# A nanobody against a T9SS C-terminal domain

The surface this nanobody covers is a patch of strands and loops, rich in aromatic and aliphatic side chains, with a lysine among them. It belongs to the T9SS C-terminal target domain-containing protein from Ignavibacteria. None of these binders has been made or tested, so every structure and binding effect is a prediction.

The target: MQFEFALEQNYPNPFNPVTTINFTLPNVGTTHELSQQAKLTVYNLLGQEVRTLVNEAKPAGSYQIQFDASDLPSGIYFYSLTYGNHIQTRKLALLK

The starting binder: EVQLQASGGGFVQPGGSLRLSCAASGSTSGVDMIGWFRQAPGKEREFVSAIDVSEDSRSYYADSVKGRFTISRDNSKNTVYLQMNSLRAEDTATYYCAPIRPRLMPRDLRYWGQGTQVTVSS

This is the structural model for those sequences.
């Protein structure tokens, strides 16, 4: 199965205080079963990391993670997924 | 590449008002929002307000300024404004405006340029 790098918009958005993030990590381009470090990080508007949701080696595939922001103030945040040389960032809105 | 210049700071008494300007020049390609941030001496930088650069121009505020500050945008002048009313001593800070480009985070948000000083004192 071929997977393409994708970071989906969180749902629900706006959210209070829990939202779901789905993402897809692409195949690492050999016949070996390879994993690369996947990092999914939440940043505030100052660019500060406020949460690390994923920081581990993961193989290609589709993944789902919940983000519980009950300890964060209402506002706009960004979540960024990196995997090898792939990076994508999206905006989420916490409305308590 | 976009260049943002903050101006309009000054001295004002508590309860007073100021309007800050953030003039944009250069390319705004990839800019999602323009934000106002501030830093008082000895304190961490903090978010103040931001506005989407889309046609709907949603506005966002830190709790500490909500109801007192209003962010707005004049597309004909490529300028974002921060109207600051009911100013308090704790609003004293250097104010910065910065582009927010999600694709370039966190690198993009760490480059603020020069700010404008706001001092609220009797």
């Amino acid at each position: 199965m071929q997977f393409e790098f994708a970071l989906e918009q969180n749902y629900p958005n706006p959210f209070n205080p829990v939202t779901t993030i789905n993402f897809t990590l692409p195949n690492v381009g050999t016949t070996h079963e390879l994993s690369q470090q996947a990092k999914l990080t939440v940043y505030n508007l100052l660019g500060q990391e406020v949460r690390t949701l994923v920081n581990e080696a993961k193989p290609a595939g589709s993944y789902q993670i919940q983000f519980d922001a009950s300890d964060l103030p209402s506002g706009i945040y960004f979540y960024s997924l990196t995997y090898g040389n792939h990076i994508q960032t999206r905006k989420l809105a916490l409305l308590k | 590449e976009v260049q943002l210049q903050a101006s309009g700071g000054g001295f004002v008494q508590p309860g007073g008002s100021l309007r800050l300007s953030c003039a944009a020049s250069g390319s705004t390609s990839g800019v999602d929002m323009i934000g106002w941030f501030r830093q008082a001496p000895g304190k961490e930088r903090e978010f103040v307000s931001a506005i989407d650069v889309s046609e709907d121009s949603r506005s966002y505020y830190a709790d500490s300024v909500k109801g007192r500050f209003t962010i707005s945008r004049d597309n004909s002048k490529n300028t974002v404004y921060l109207q600051m009313n009911s100013l308090r001593a704790e609003d004293t800070a250097t104010y910065y405006c910065a582009p927010i480009r999600p694709r370039l985070m966190p690198r993009d948000l760490r480059y603020w340029g020069q700010g404008t000083q706001v001092t609220v004192s009797s």

Numbering runs sequentially along each chain, without an antibody scheme. At the start, the binder's CDR3 loop lies across target Y43, L45, F78 and T89, while its framework aromatics cover target L45, L46 and I76. Binder D32 in CDR1 and D52 in CDR2 form salt bridges with target K91. Each design changes the incumbent, meaning the best binder so far.

## CDR3 and the acids beside target K91

Would L to Q at position 109 disrupt binding? No, predicted binding looks about the same, and the incumbent stays. Neither side chain holds a steady target contact from this CDR3 position, which probably explains why a polar one is tolerated.

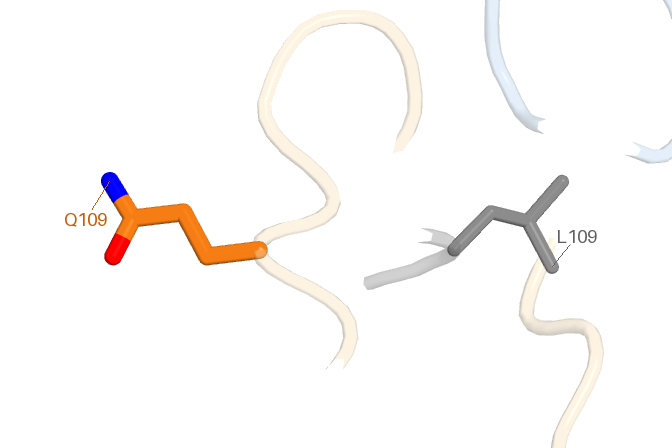
L to Q at 109, with the old side chain gray and the new orange; target residues, otherwise blue, are too distant to appear. The close-ups each come from a single predicted structure, whose polar contacts are dashed; only those that persist from model to model count as bonds in the text.

How do I to L at position 100 and P to Q at 106 look for binding? Poor; predicted binding deteriorates. In the incumbent, I100 rests against target L45 and F78, and P106 against target Y43. The new design cannot be placed reliably on the target, so we cannot see which contact suffers.

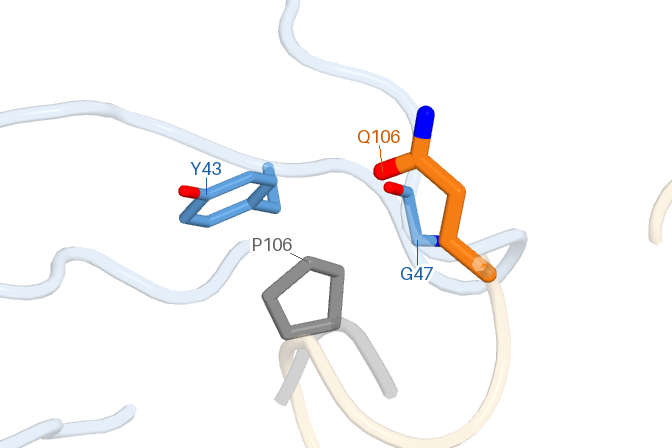
P to Q at 106, beside target Y43 and G47.

Can you tell how binding shifts, if at all, with D to P at position 32 and I to N at 100? It shifts far downward in the prediction. Proline cannot make the salt bridge to target K91, and asparagine brings a polar amide to greasy L45 and F78. Both are plausible costs, though no dependable structure emerges.

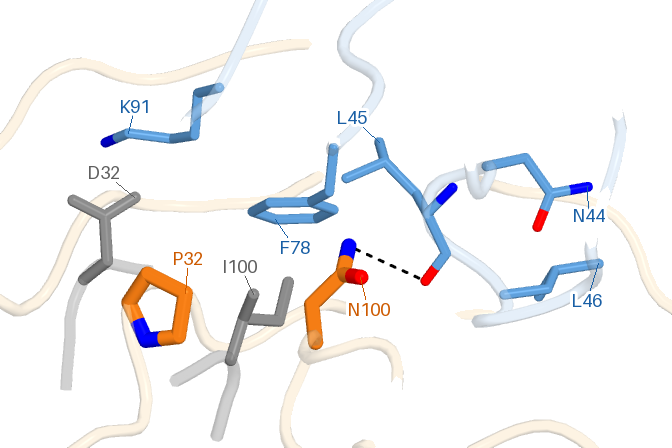
I to N at 100 and D to P at 32, near target L45, F78 and K91.

Would D to F at position 32 and L to V at 109 disrupt binding? Yes, modelled binding weakens, and the binder's placement becomes uncertain. Since binder L109 has no steady contact to lose, suspicion falls on removing the charge opposite target K91.

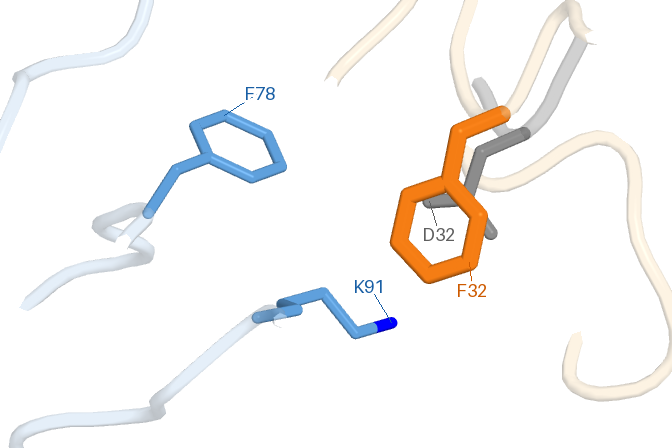
D to F at 32, beside target F78 and K91.

How does binding look with D to G at position 32, D to A at 52 and L to F at 109? Very poor; it is predicted to fall steeply. There is no trustworthy complex to inspect, but removing both acids would leave target K91 without its partners.

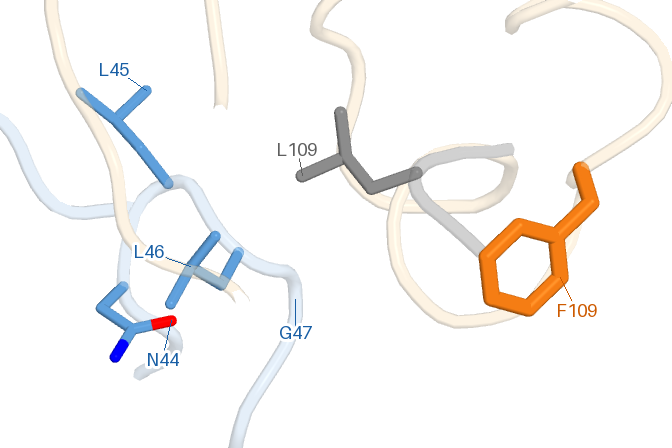
L to F at 109, with the target loop from N44 to G47.

Which way, if any, does binding move with D to K at position 52, P to I at 102 and M to L at 105? Sharply downward, by prediction, with no clear docking. Lysine could repel target K91. The other changes may disturb the fit of binder P102 on target F78 and T89, and of binder M105 on target Y43 and F78.

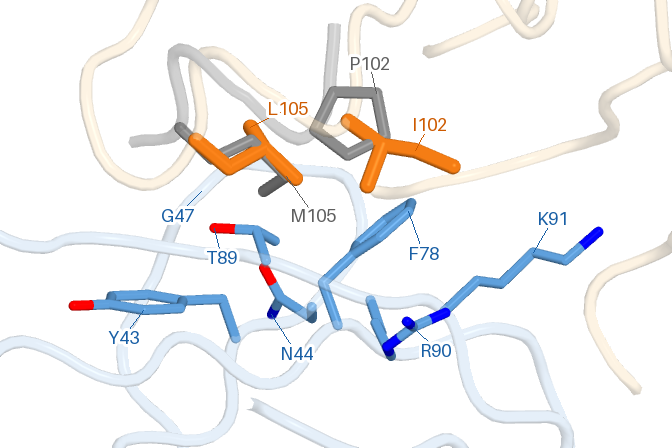
M to L at 105 and P to I at 102, near target Y43, F78 and T89.

## Around target L45 and F78

Would I to F at position 100 disrupt binding? Yes, severely, in the model, and here a single change is responsible. Phenylalanine is hydrophobic too, so the likely trouble is fitting a broad ring where isoleucine meets target L45 and F78. Without a reliable structure, that remains an inference.

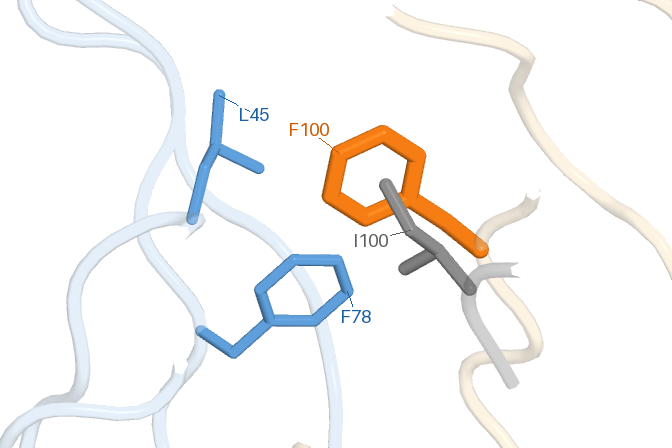
I to F at 100, beside target L45 and F78.

How do D to Y at position 32 and P to D at 102 look? Very poor; expected binding drops far, and the arrangement is unresolved. The design removes an acid from target K91 and adds one where proline meets target F78 and T89, probably a costly place to bury charge.

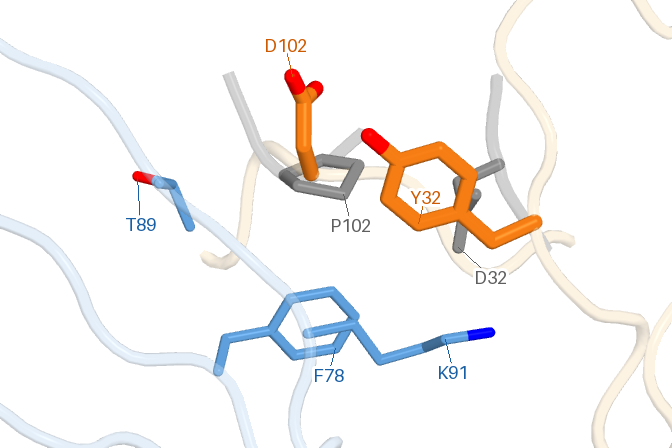
D to Y at 32 and P to D at 102, with target F78, T89 and K91.

Can you say how binding shifts with D to G at position 32, I to E at 100 and P to S at 106? Computed binding shifts far downward. No placement is convincing, but the chemistry suggests a lost salt bridge, a charge against target L45 and F78, and less cover for target Y43.

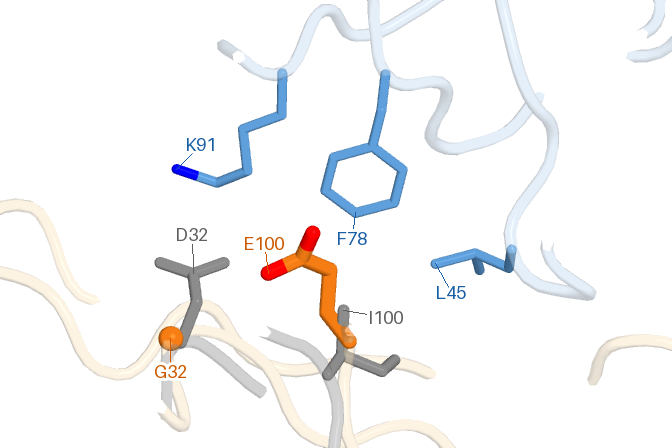
I to E at 100 and D to G at 32, with target L45, F78 and K91.

## Across target Y43 and T89

Would D to L at position 32 and P to L at 106 disrupt binding? Yes, the predicted loss is large, and the binder finds no definite seat. Leucine cannot pair with the charge of target K91, and replacing proline may loosen the loop over target Y43.

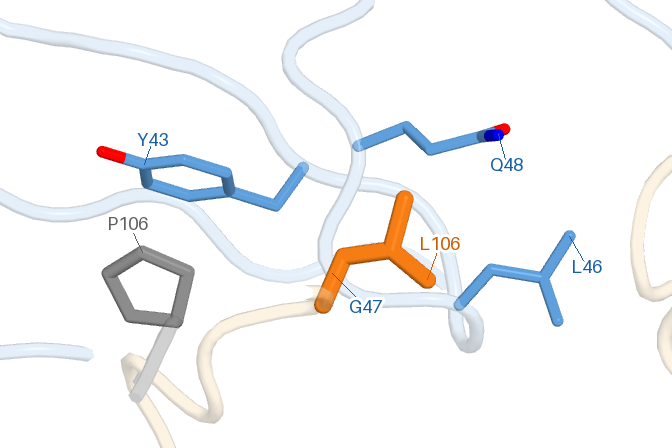
P to L at 106, near target Y43, L46, G47 and Q48.

How does binding look with I to W at position 100 and P to M at 106? Very poor; it deteriorates greatly in the model, leaving the new contacts unknown. Tryptophan may crowd target L45 and F78, as suspected for phenylalanine, though the proline on target Y43 is also gone.

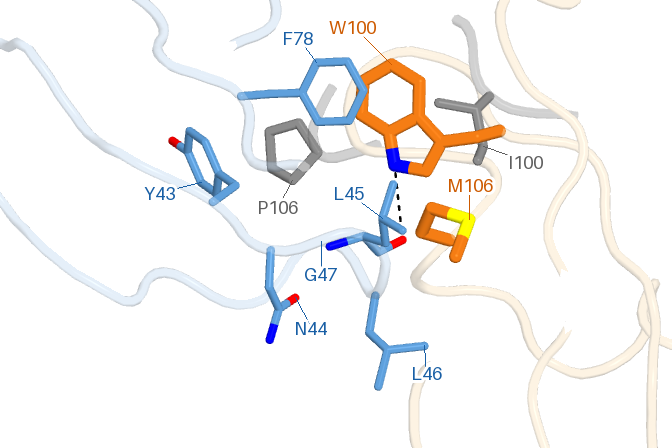
I to W at 100 and P to M at 106, with target Y43, L45 and F78.

Where does binding go with D to S at position 32, P to R at 102 and R to F at 103? Far down, says the prediction, which offers no firm geometry. Binder R103 only grazes target T89, so likelier causes are the missing acid and a long, positive arginine near target F78 and K91.

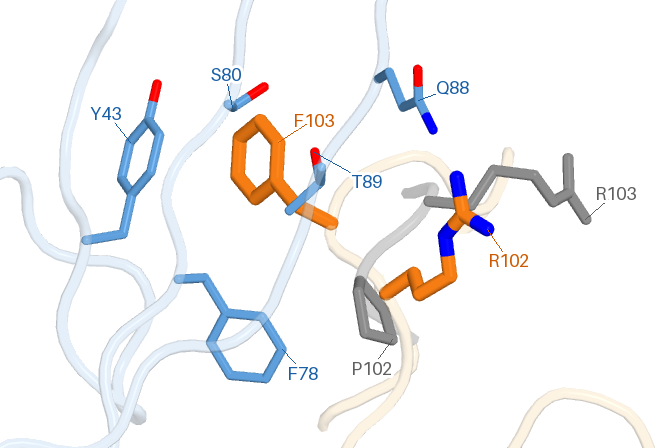
R to F at 103 and P to R at 102, near target Y43, F78 and T89.

Would D to E at position 52 and M to F at 105 disrupt binding? No, they enhance predicted binding, and this design becomes the incumbent. Binder E52 keeps the salt bridge to target K91, while F105 retains target Y43 and F78 and also reaches G47. Elsewhere, binder M33 gains target L45, and binder P102 eases off target T89. A ring among aromatic neighbours may help, as may the longer acid; we cannot separate them.

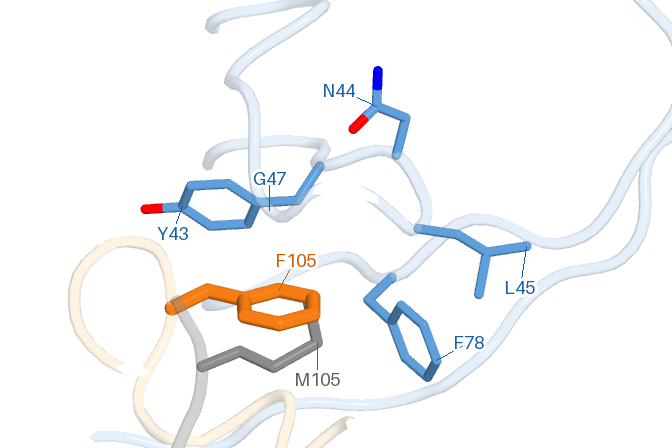
M to F at 105, with target Y43, G47 and F78.

## Where CDR1 and CDR3 meet the target

How do I to L at position 100 and R to I at 110 look? Poor; modelled binding deteriorates, so neither is kept. Position 100 trades target F78 for L45, and position 110, also in CDR3, loses its faint touch on target L46. Leaving F78 may outweigh the packing gained by binder P102 and F105.

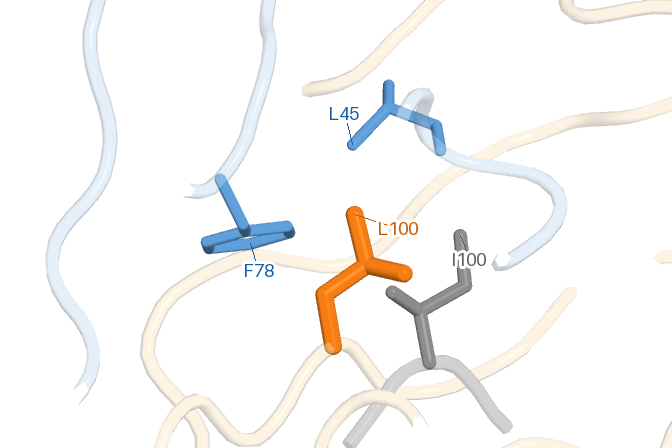
I to L at 100, beside target L45 and F78.

Can you tell how binding shifts with D to L at position 32 and P to F at 106? It is predicted to shift steeply downward, with no credible docking. The incumbent's D32 touches target F78 as well as pairing with K91, and its P106 lies on target Y43. Either replacement could be costly.

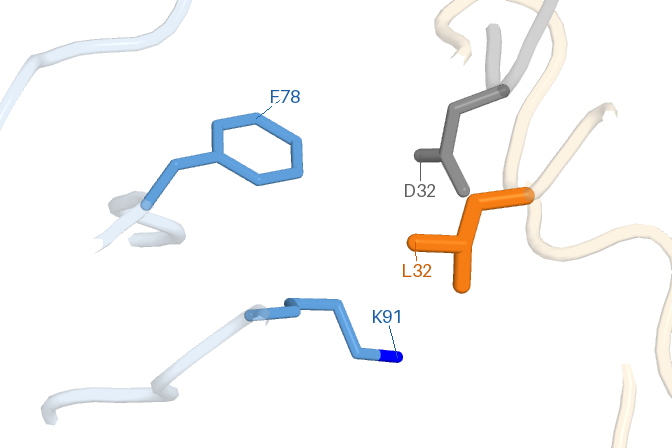
D to L at 32, beside target F78 and K91.

Would M to V at position 33 and I to L at 100 disrupt binding? No, computed binding improves, and both pass into the incumbent. In CDR1, position 33 leaves target L45 and K91 for I76, while binder L100 spans target L45 and F78. Binder P102 also regains target T89. This same leucine appears in earlier losing designs, so its neighbours may matter: perhaps the shorter valine makes room.

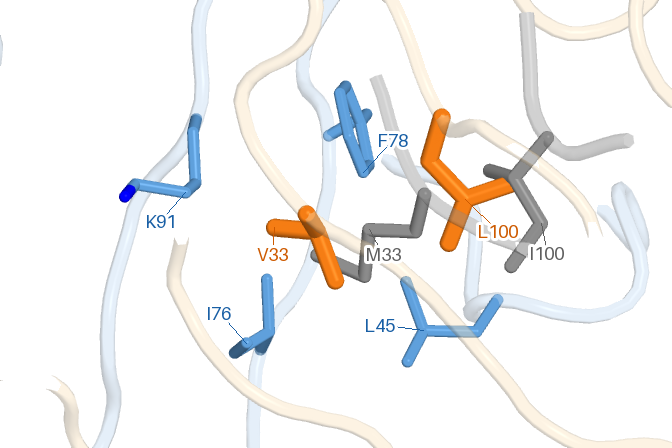
M to V at 33 and I to L at 100, with target L45, I76, F78 and K91.

## The target's T89 strand and L46 loop

How does binding look with P to V at position 102, L to G at 104 and L to P at 109? Promising: predicted binding improves, giving a new incumbent. Binder V102 keeps target F78 and T89 and adds R90 and K91, and binder F105 gains a backbone hydrogen bond to T89. Neither G104 nor P109 steadily touches the target, but together the changes may reshape CDR3 to suit the strand. The gain comes although position 109 releases target L46 and binder D32 loses its salt bridge.

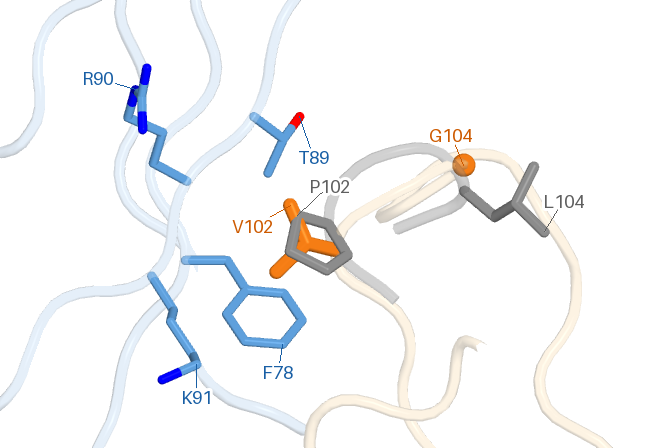
P to V at 102 and L to G at 104, with target F78, T89, R90 and K91.

How does binding shift, if at all, with V to L at position 33, R to T at 58 and V to I at 102? Far downward, in the prediction. The larger side chains at 33 and 102 keep their partners, which for 33 now means target F78. In CDR2, threonine loses arginine's contacts with target P14 and L95. Binder E52 also slips off target I76, and binder Y60 off target G75 and L95. The shorter threonine or crowding at the centre could be loosening this flank.

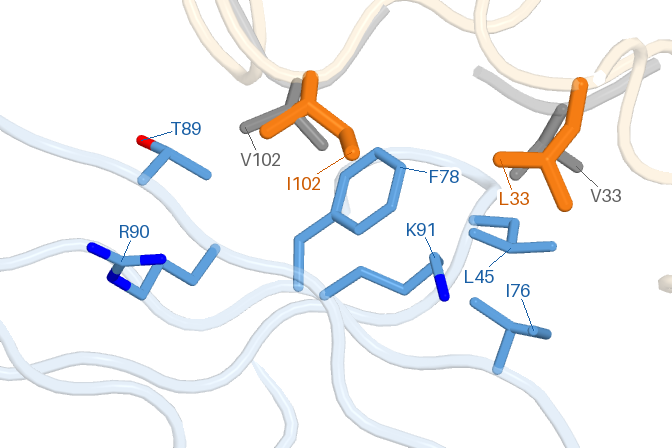
V to I at 102 and V to L at 33, near target I76, F78, T89 and K91.

Would R to I at position 110 disrupt binding? No, it enhances modelled binding, and the change is kept. Arginine only brushes target L45, L46 and G47, whereas isoleucine settles against L46, presumably a better match for that nonpolar side chain. The same change makes no steady contact in an earlier losing design, so its benefit may depend on the altered CDR3.

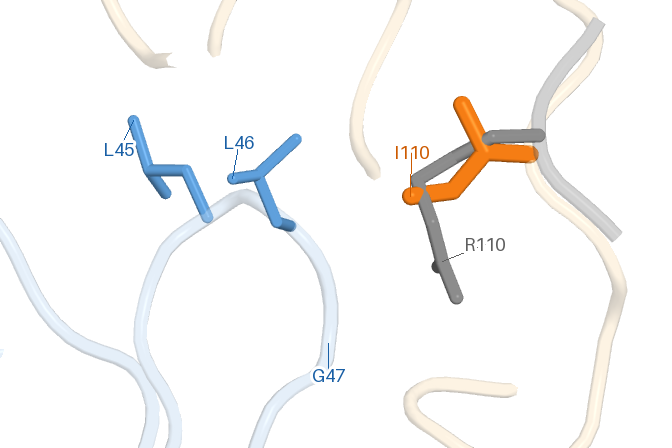
R to I at 110, beside target L45, L46 and G47.

## The whole interface

This last design is the best overall, with predicted binding far better than at the start and a confidently modelled interface. It carries V33, E52, L100, V102, G104, F105, P109 and I110.

Its sequence: EVQLQASGGGFVQPGGSLRLSCAASGSTSGVDVIGWFRQAPGKEREFVSAIEVSEDSRSYYADSVKGRFTISRDNSKNTVYLQMNSLRAEDTATYYCAPLRVRGFPRDPIYWGQGTQVTVSS

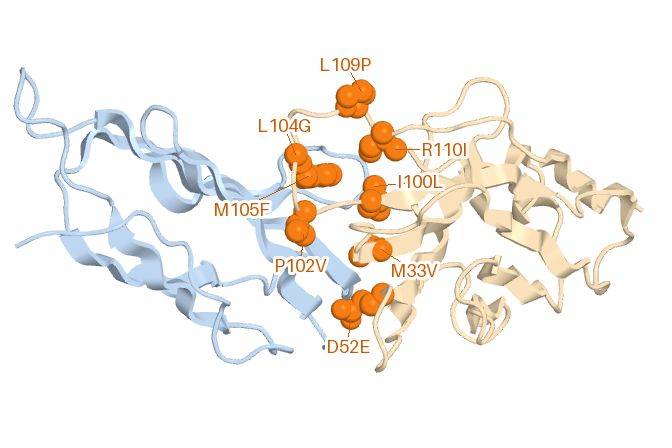
The whole complex, with the target pale blue, the binder pale orange and the side chains that differ from the start as orange spheres.

So what does this target want? The predictions favor close hydrophobic cover of target F78, with modest aliphatic side chains at binder positions 33, 100 and 102 and an aromatic at 105, which shares target Y43 with binder P106. They favor nonpolar partners for target L45 and L46, supplied by binder F37, F47, L100, I110 and W112. They also favor an acid at 52 for target K91, and keeping binder R58 and Y60 on the flank around target P14, I76 and L95.

The predictions argue against a large ring at 100. Less directly, because those changes come in groups, they discourage polar or charged side chains at 100 and 102, losing the acid at 52, and replacing P106. Every design that replaces binder D32 also fares worse, so keeping it is prudent, although no design isolates it and the best one does without its salt bridge.